The difficulty with this site is that it offers a binder several kinds of surface at once. Strand edges and loops expose backbone groups that want hydrogen bonds, greasy side chains sit beside them, and basic and acidic residues lie so close together that a charge placed to please one may offend its neighbor. A binder has to fill the greasy parts, satisfy the polar ones and put any charge on the correct side.

The target is an ACT domain-containing protein from Archaea, and the sequence shown may be one domain of it. The binder is a nanobody, a single antibody domain that makes contact mostly through three loops, CDR1 to CDR3. No binding has been measured here: the structures and the outcomes alike are computed. Numbering runs sequentially along each chain, so it does not match standard antibody schemes.

Target sequence: MQEIQVLVKDKPGELARVTEILGDHGINIRGISSDTRKRGDSFLRIVVNKEDQEKATSLLSISGGYKVKTNTLLFLSLINRPGELAKVAKLLAKQGINVESIYLRGSKKGLSGRPETEVVMNVSDLSGAQKLLKSFVVKK
Starting nanobody: QVQLQESGGGLVQAGGSLRLSCAASGNISIFNSMGWYRQAPGKEREFVAGIFGTDPNYADSVKGRFTISRDNAKNTVYLQMNSLKPEDTAVYYCAAQAGVDGRAYWGQGTQVTVSS

This is the structural model for those sequences.
Amino acid sequence: MQEIQVLVKDKPGELARVTEILGDHGINIRGISSDTRKRGDSFLRIVVNKEDQEKATSLLSISGGYKVKTNTLLFLSLINRPGELAKVAKLLAKQGINVESIYLRGSKKGLSGRPETEVVMNVSDLSGAQKLLKSFVVKK
Amino acid sequence: QVQLQESGGGLVQAGGSLRLSCAASGNISIFNSMGWYRQAPGKEREFVAGIFGTDPNYADSVKGRFTISRDNAKNTVYLQMNSLKPEDTAVYYCAAQAGVDGRAYWGQGTQVTVSS
């Protein structure tokens, strides 16, 4: 599963324009965040359904005129209780793997009988993190 | 398609033990969340025991008597049931899920009957 990064100017209305392009073509946004760069530029991080990834990338780059990049994200499933994320963060730190971005996606009761949550990360060493965290990794 | 098949049920005397097995036809390591549920006649299906990775969790009614474990190499999840009581009588179902937004897979169930 990939994240679409869209480079935008740090101006009012850029989020609206990007989301309107996708919405006008029937593409549901499953996740979105914004990040401001040092020079007043920002980028939007957008997650869509897997079947829409190529279409969304194409629409934003060709029709929208945006600079677009894709990154493969690490998806983890954790028990939603104190200390679980810290456990993962310590494992990554011990192996020298930097967490460049992270966000949590809702919590639901899992089949283990406990609240579970999905954690999405952009990490400095994806393959290393996948090996290290094999028991937590989910594919999407 | 992943299929789950329970085995090890049967008739047992109160105070006895049974070991349930849940064999998966696919790679079990993709399932972070697995569990055992049970349904007695006229009742709703209820949680018995679960395992997230290697981290177990139990319903209060079975805590200390039942033990869940998994063996990824054998694609199998186990439920060791000790000190069985008549109220443990039910159909026991195995369930598995890769993440909370993933598809849940259920077995067909195995009958456990505890006679007094």

Each mutant is compared with the parent, the best design so far, which at first is the starting nanobody.

The first mutant carries F52L and V100A. Phe52, in CDR2, lies against target Ser77, Leu78, Ile79 and Glu116; Val100, in CDR3, touches target Lys108 and Glu116. The pair is predicted to bind worse, and the parent stays. The model gives no reliable placement for either new side chain. Both are smaller than what they replace, and leucine lacks the aromatic ring, so a less well filled surface is a plausible cause, shared between the two edits.

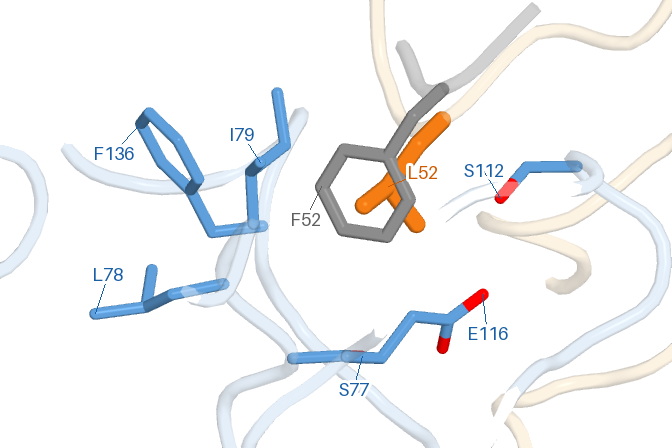
F52L with target residues Ser77, Leu78, Ile79, Ser112, Glu116 and Phe136; the old side chain is gray, the new one orange and the target blue. Throughout, dashed lines are the polar contacts of just the one model drawn; the discussion ignores those that don't recur across predictions.

I51V stands alone in its mutant. Ile51 is a CDR2 residue with only marginal contact to target Ser112. The mutant is predicted to bind far worse, so the parent is kept. Valine has no dependable modelled position. The edit removes very little bulk from a residue that hardly meets the target, and the contacts do not explain so large a drop.

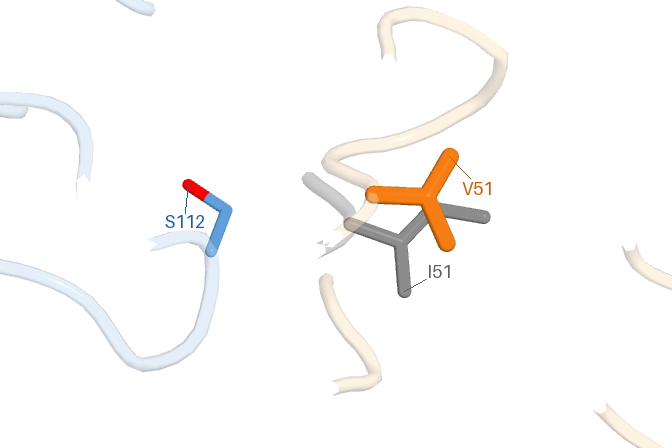
I51V beside target Ser112.

Next come I28L and F52H. Ile28, in CDR1, has no steady contact with the target, while Phe52 still covers Ser77, Leu78, Ile79 and Glu116. This mutant is predicted to bind better and becomes the parent. His52 keeps all of Phe52's contacts and adds side-chain hydrogen bonds to Ser77, both to its side chain and to its backbone. Elsewhere, binder Asn32 gains a hydrogen bond to the backbone of target Val137. Leu28 still touches nothing steadily, so the likelier source of the gain is histidine, which is aromatic like phenylalanine but also polar.

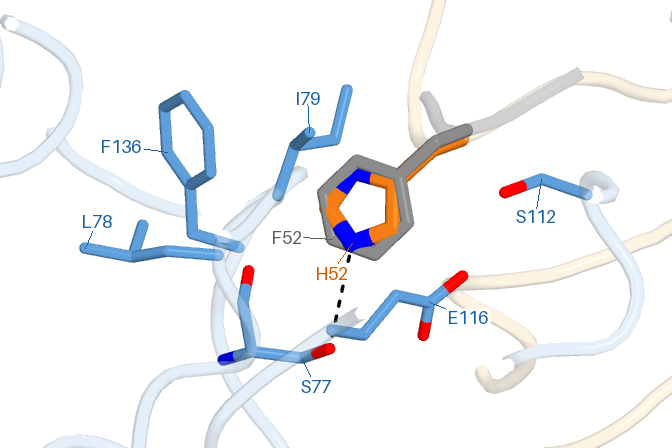
F52H with target residues Ser77, Leu78, Ile79, Ser112, Glu116 and Phe136.

The next mutant combines G35V with H52K. Gly35, in CDR1, only grazes target Leu111; His52 makes the Ser77 hydrogen bonds and the packing just described. Together the edits are predicted to bind far worse, and the parent does not change. Neither new residue is placed with confidence. A positive charge near target Glu116 ought to be tolerable, so charge is a poor explanation; loss of the aromatic ring at 52 is a better candidate, though G35V may be responsible instead.

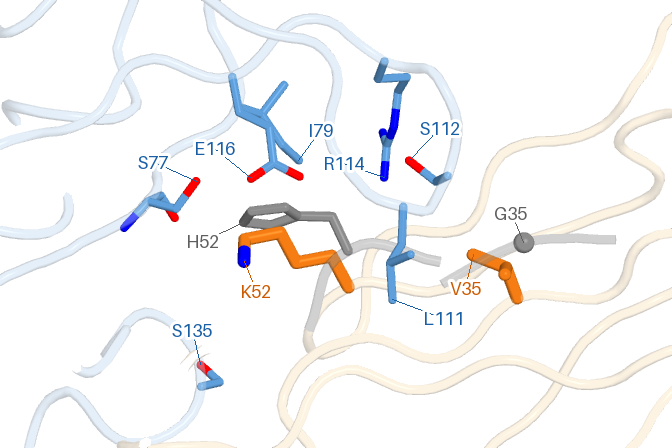
H52K and G35V with target residues Ser77, Ile79, Leu111, Ser112, Arg114, Glu116 and Ser135.

Three edits follow: N32K, D55G and D101G. Asn32, in CDR1, rests on target Ser77 and hydrogen-bonds to the backbone of Ser135, Phe136 and Val137. Asp55, in CDR2, touches Ile79 and forms salt bridges with Arg81 and Arg114. Asp101, in CDR3, pairs with Lys108 but sits near the like-charged Glu118. The mutant is predicted to bind far worse and is dropped. The whole modelled pose shifts: Lys32 lies on Ser135 and Phe136, Gly55 has little left but a slight touch on Arg114, and the backbone of Gly101 hydrogen-bonds to target Lys140. His52 loses its hydrogen bonds to Ser77 and its contact with Leu78. Losing the negative charge that faces two arginines probably contributes, but the three edits cannot be separated.

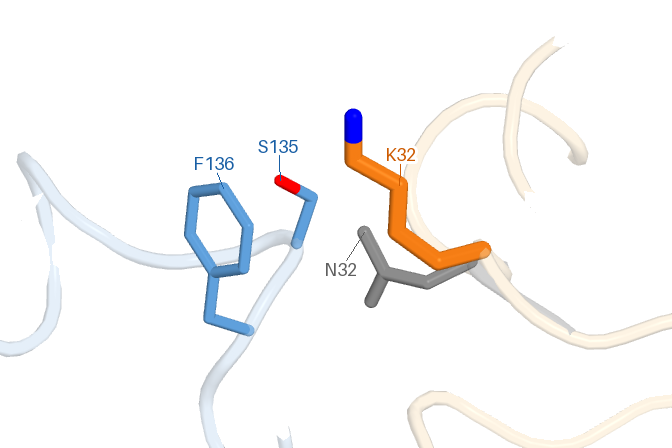
N32K with target residues Ser135 and Phe136, the old binder laid onto the new pose.

N32W is paired with G50Q. Asn32 has the contacts listed above, and Gly50, in CDR2, lies at the margin of target Leu111 and Ser112. This mutant is predicted to bind far worse, leaving the parent in place. Neither Trp32 nor Gln50 settles into a trustworthy position. Both are much larger than the residues they replace, so crowding is a reasonable inference, with no way to say which one matters more.

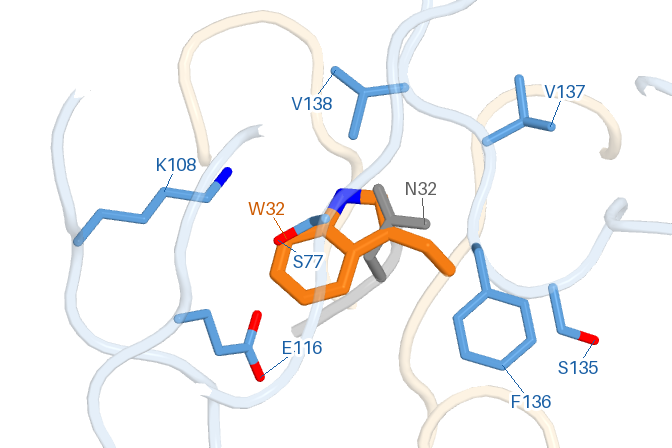
N32W with target residues Ser77, Lys108, Glu116, Ser135, Phe136, Val137 and Val138.

P56S, A95V and G99F are then made together. Pro56, in CDR2, has a glancing contact with target Arg114. Ala95, in CDR3, packs against Leu111, and Gly99, also in CDR3, is at the fringe of Ser77, Glu118 and Val138. The triple mutant is predicted to bind far worse; the parent remains. None of the three new side chains has a reliable modelled contact. Two of the edits add bulk, and phenylalanine in place of glycine adds the most, so a clash is possible but not isolated.

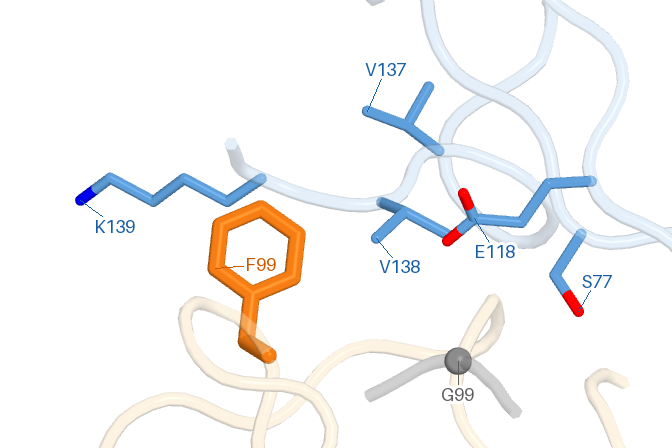
G99F with target residues Ser77, Glu118, Val137, Val138 and Lys139, the variant laid onto the earlier design's pose.

Another triple mutant has M34L, Q97V and V100E. Met34, in CDR1, comes only just within reach of target Leu111 and Ser112; Gln97, in CDR3, packs on Leu111; Val100 packs on Lys108 and Glu116. It is predicted to bind far worse and is not carried forward. Again the new side chains are not placed confidently. Glu100 would bring a negative charge toward target Glu116, a likely source of repulsion, though the other two edits may share the blame.

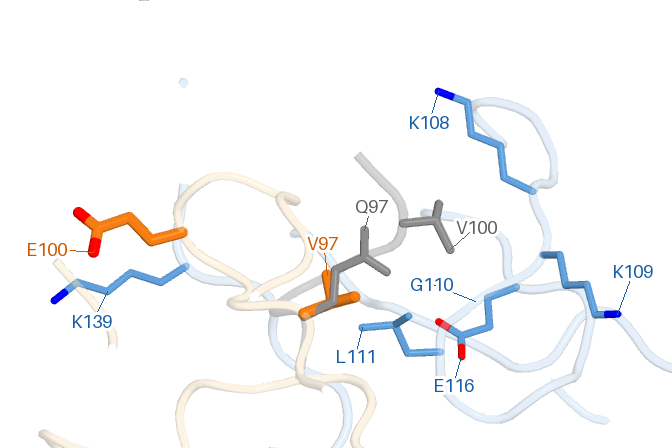
V100E and Q97V with target residues Lys108, Lys109, Gly110, Leu111, Glu116 and Lys139, the variant laid onto the earlier design's pose.

D55Q tests one position by itself. Asp55 touches target Ile79 and holds salt bridges to Arg81 and Arg114. The mutant is predicted to bind far worse, and the parent stands. Gln55 has no confident placement. Glutamine is similar to aspartate in being polar, but it is neutral, so the missing charge opposite two arginines is the probable reason.

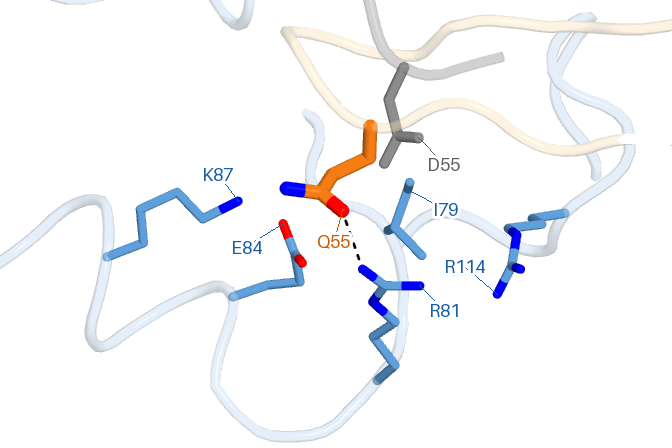
D55Q with target residues Ile79, Arg81, Glu84, Lys87 and Arg114.

G53V is also a single edit. Gly53, in CDR2, has no side chain to offer and just brushes target Ser135. With valine there, the nanobody is predicted to bind better, and this mutant is the new parent. Val53 packs on Ser135 and Phe136 of the target's helix, and neighboring His52 now reaches Phe136 too. The likely benefit is greasy surface placed against a greasy aromatic residue.

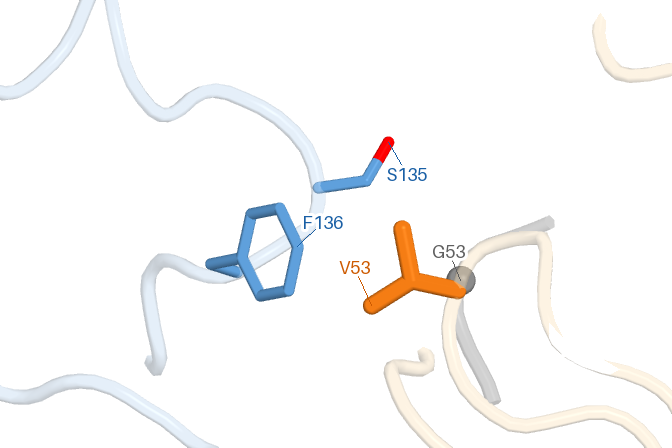
G53V with target residues Ser135 and Phe136.

M34V returns to CDR1, where Met34 has slight contact with target Leu111 and Ser112. The mutant is predicted to bind about as well as the parent, which is retained. Val34 has the same slight contacts. Around it, Val100 gains Thr117 and Asp101 gains contact and a backbone hydrogen bond with Glu118, while Ser33 loses its hydrogen bonds to the backbone of Leu111 and Ser112. Asp55 also no longer sits close to the like-charged Glu84. These gains and losses may cancel out.

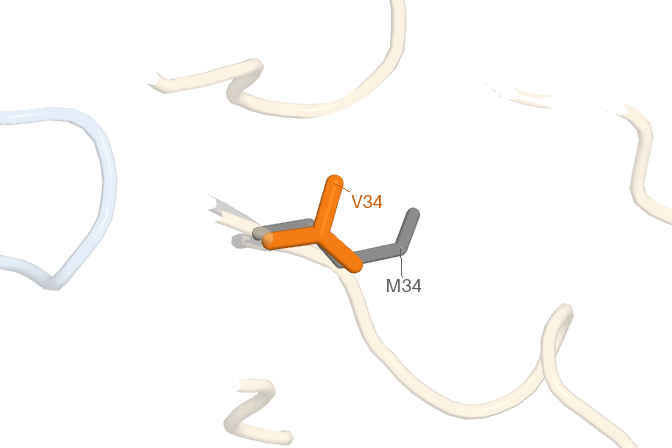
M34V, with no target residue close enough to be drawn.

S29A, N32Q and D101Y come together. Ser29, in CDR1, has no steady target contact. Asn32 rests on target Ser77 and hydrogen-bonds to the backbone of Ser135 and Val137; Asp101 has its salt bridge to Lys108 and its uneasy closeness to Glu118. The mutant is predicted to bind better and takes over as parent. Gln32 keeps Asn32's contacts and adds Phe136. Tyr101 packs on Arg105, Lys108 and Glu118, and its side chain hydrogen-bonds to the backbone of Gly106; Val100 also gains Thr117. Ala29 still touches nothing steadily. A large, neutral aromatic residue may suit the mixed charges around 101 better than an acid, but the credit is not settled between the edits.

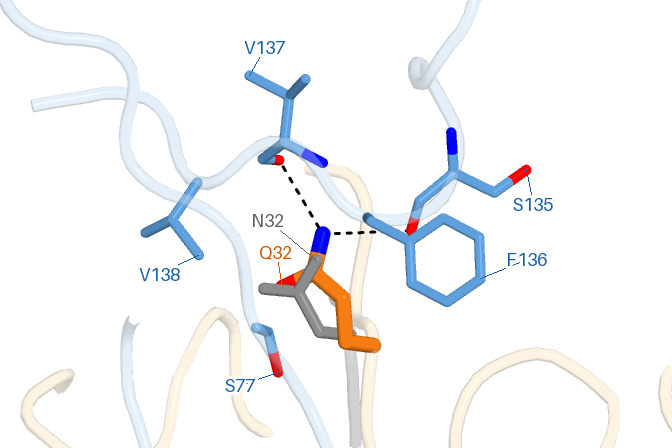
N32Q with target residues Ser77, Ser135, Phe136, Val137 and Val138.

P56Q changes a CDR2 residue that has only light contact with target Arg114. Its predicted binding is level with the parent's, so nothing is carried forward. The backbone of Gln56 now hydrogen-bonds to Arg114, while His52 loses its contact with Phe136. The new bond does not involve the glutamine side chain, which may be why the edit matters so little.

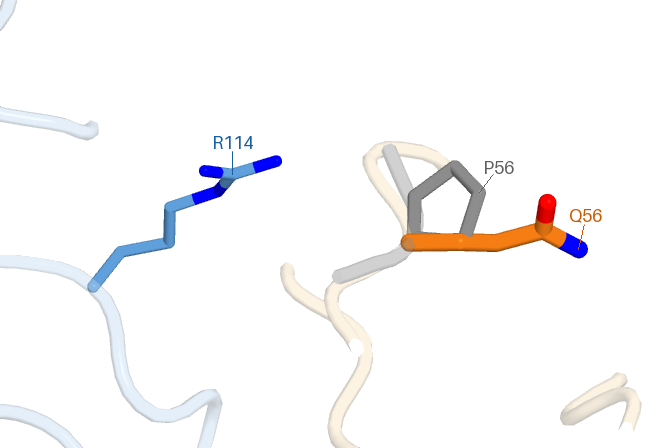
P56Q beside target Arg114.

Q32N and Q97E form the next pair. Gln32 packs on target Ser77 and Phe136 and hydrogen-bonds to the backbone of Ser135 and Val137; Gln97 packs on Leu111. The mutant is predicted to bind no better and no worse than the parent, which stays. Asn32 keeps everything but Phe136. Glu97 still packs on Leu111 and adds a side-chain hydrogen bond to its backbone, but its charge lies close to target Glu116. That bond and the repulsion may offset each other.

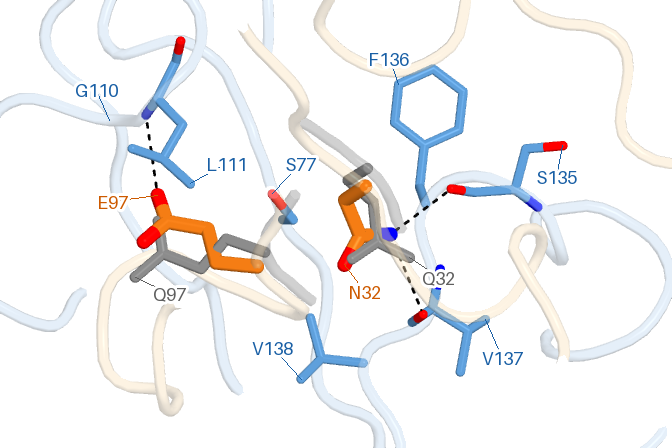
Q32N and Q97E with target residues Ser77, Gly110, Leu111, Ser135, Phe136, Val137 and Val138.

Q32N appears again with S33R and Y101D. Gln32 and Tyr101 have the contacts given above; Ser33, in CDR1, packs on target Leu111 and hydrogen-bonds to Glu116. This mutant is predicted to bind far worse, and the parent is unchanged. Asn32 is left with Ser135, Arg33 packs on Ser112 and forms a salt bridge with Glu116, and Asp101 pairs with Lys108. Asn57 gains a hydrogen bond to the backbone of Gly113, yet His52 loses its Ser77 hydrogen bonds and Leu78. Arginine is much bulkier than serine, so it may disturb the fit despite its favorable charge, but the edits are not separated.

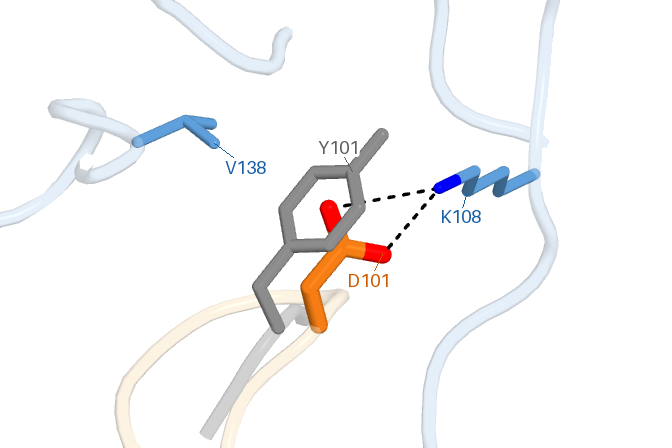
Y101D with target residues Lys108 and Val138, the old binder laid onto the new pose.

The best design is therefore the S29A, N32Q, D101Y mutant, which also carries I28L, F52H and G53V. It is predicted to bind far better than the starting nanobody, with a confidently modelled interface. Whether it binds in reality is unknown.

Final nanobody: QVQLQESGGGLVQAGGSLRLSCAASGNLAIFQSMGWYRQAPGKEREFVAGIHVTDPNYADSVKGRFTISRDNAKNTVYLQMNSLKPEDTAVYYCAAQAGVYGRAYWGQGTQVTVSS

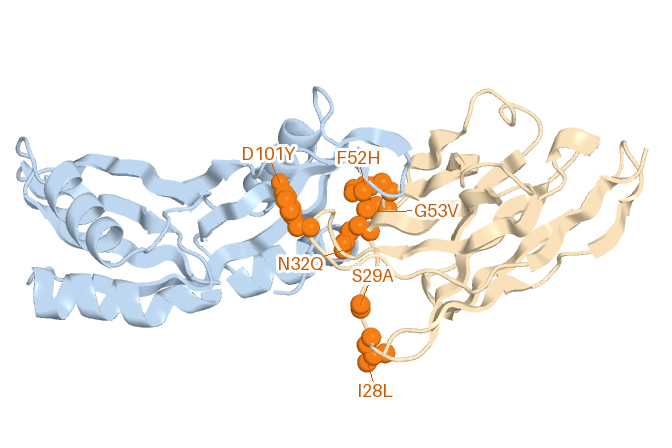
The whole final complex, with the target in pale blue, the binder in pale orange and the side chains that differ from the start as orange spheres.

What this target wants, as far as the predictions go, starts in CDR2. Position 55 favors a negative charge facing target Arg81 and Arg114; neutral glutamine alone is costly there. Position 52 favors an aromatic side chain that can also hydrogen-bond to Ser77, with histidine ahead of phenylalanine; leucine and lysine do poorly, though each was tried alongside another edit. Position 53 favors a small greasy side chain against Phe136. Ile51 is best left alone, for reasons the contacts do not show.

In CDR1, position 32 favors a modest polar side chain that reaches the backbone of Ser135 and Val137. Asparagine and glutamine look close to interchangeable, while lysine and tryptophan appear only in mutants that fare badly. Small, polar Ser33 suits its place between Leu111 and Glu116, and arginine there is a risk.

In CDR3, tyrosine at 101 appears to suit the mixed charges of Lys108 and Glu118, and a greasy Val100 seems safer than an acid near Glu116. Ala95 and Gln97 pack on Leu111, as do framework residues Tyr37 and Trp106, while Phe47 covers Ser112 and Gly113; those framework positions were never varied. The predictions also advise caution with bulk at the glycines 35, 50 and 99, although no mutant tests any of them alone.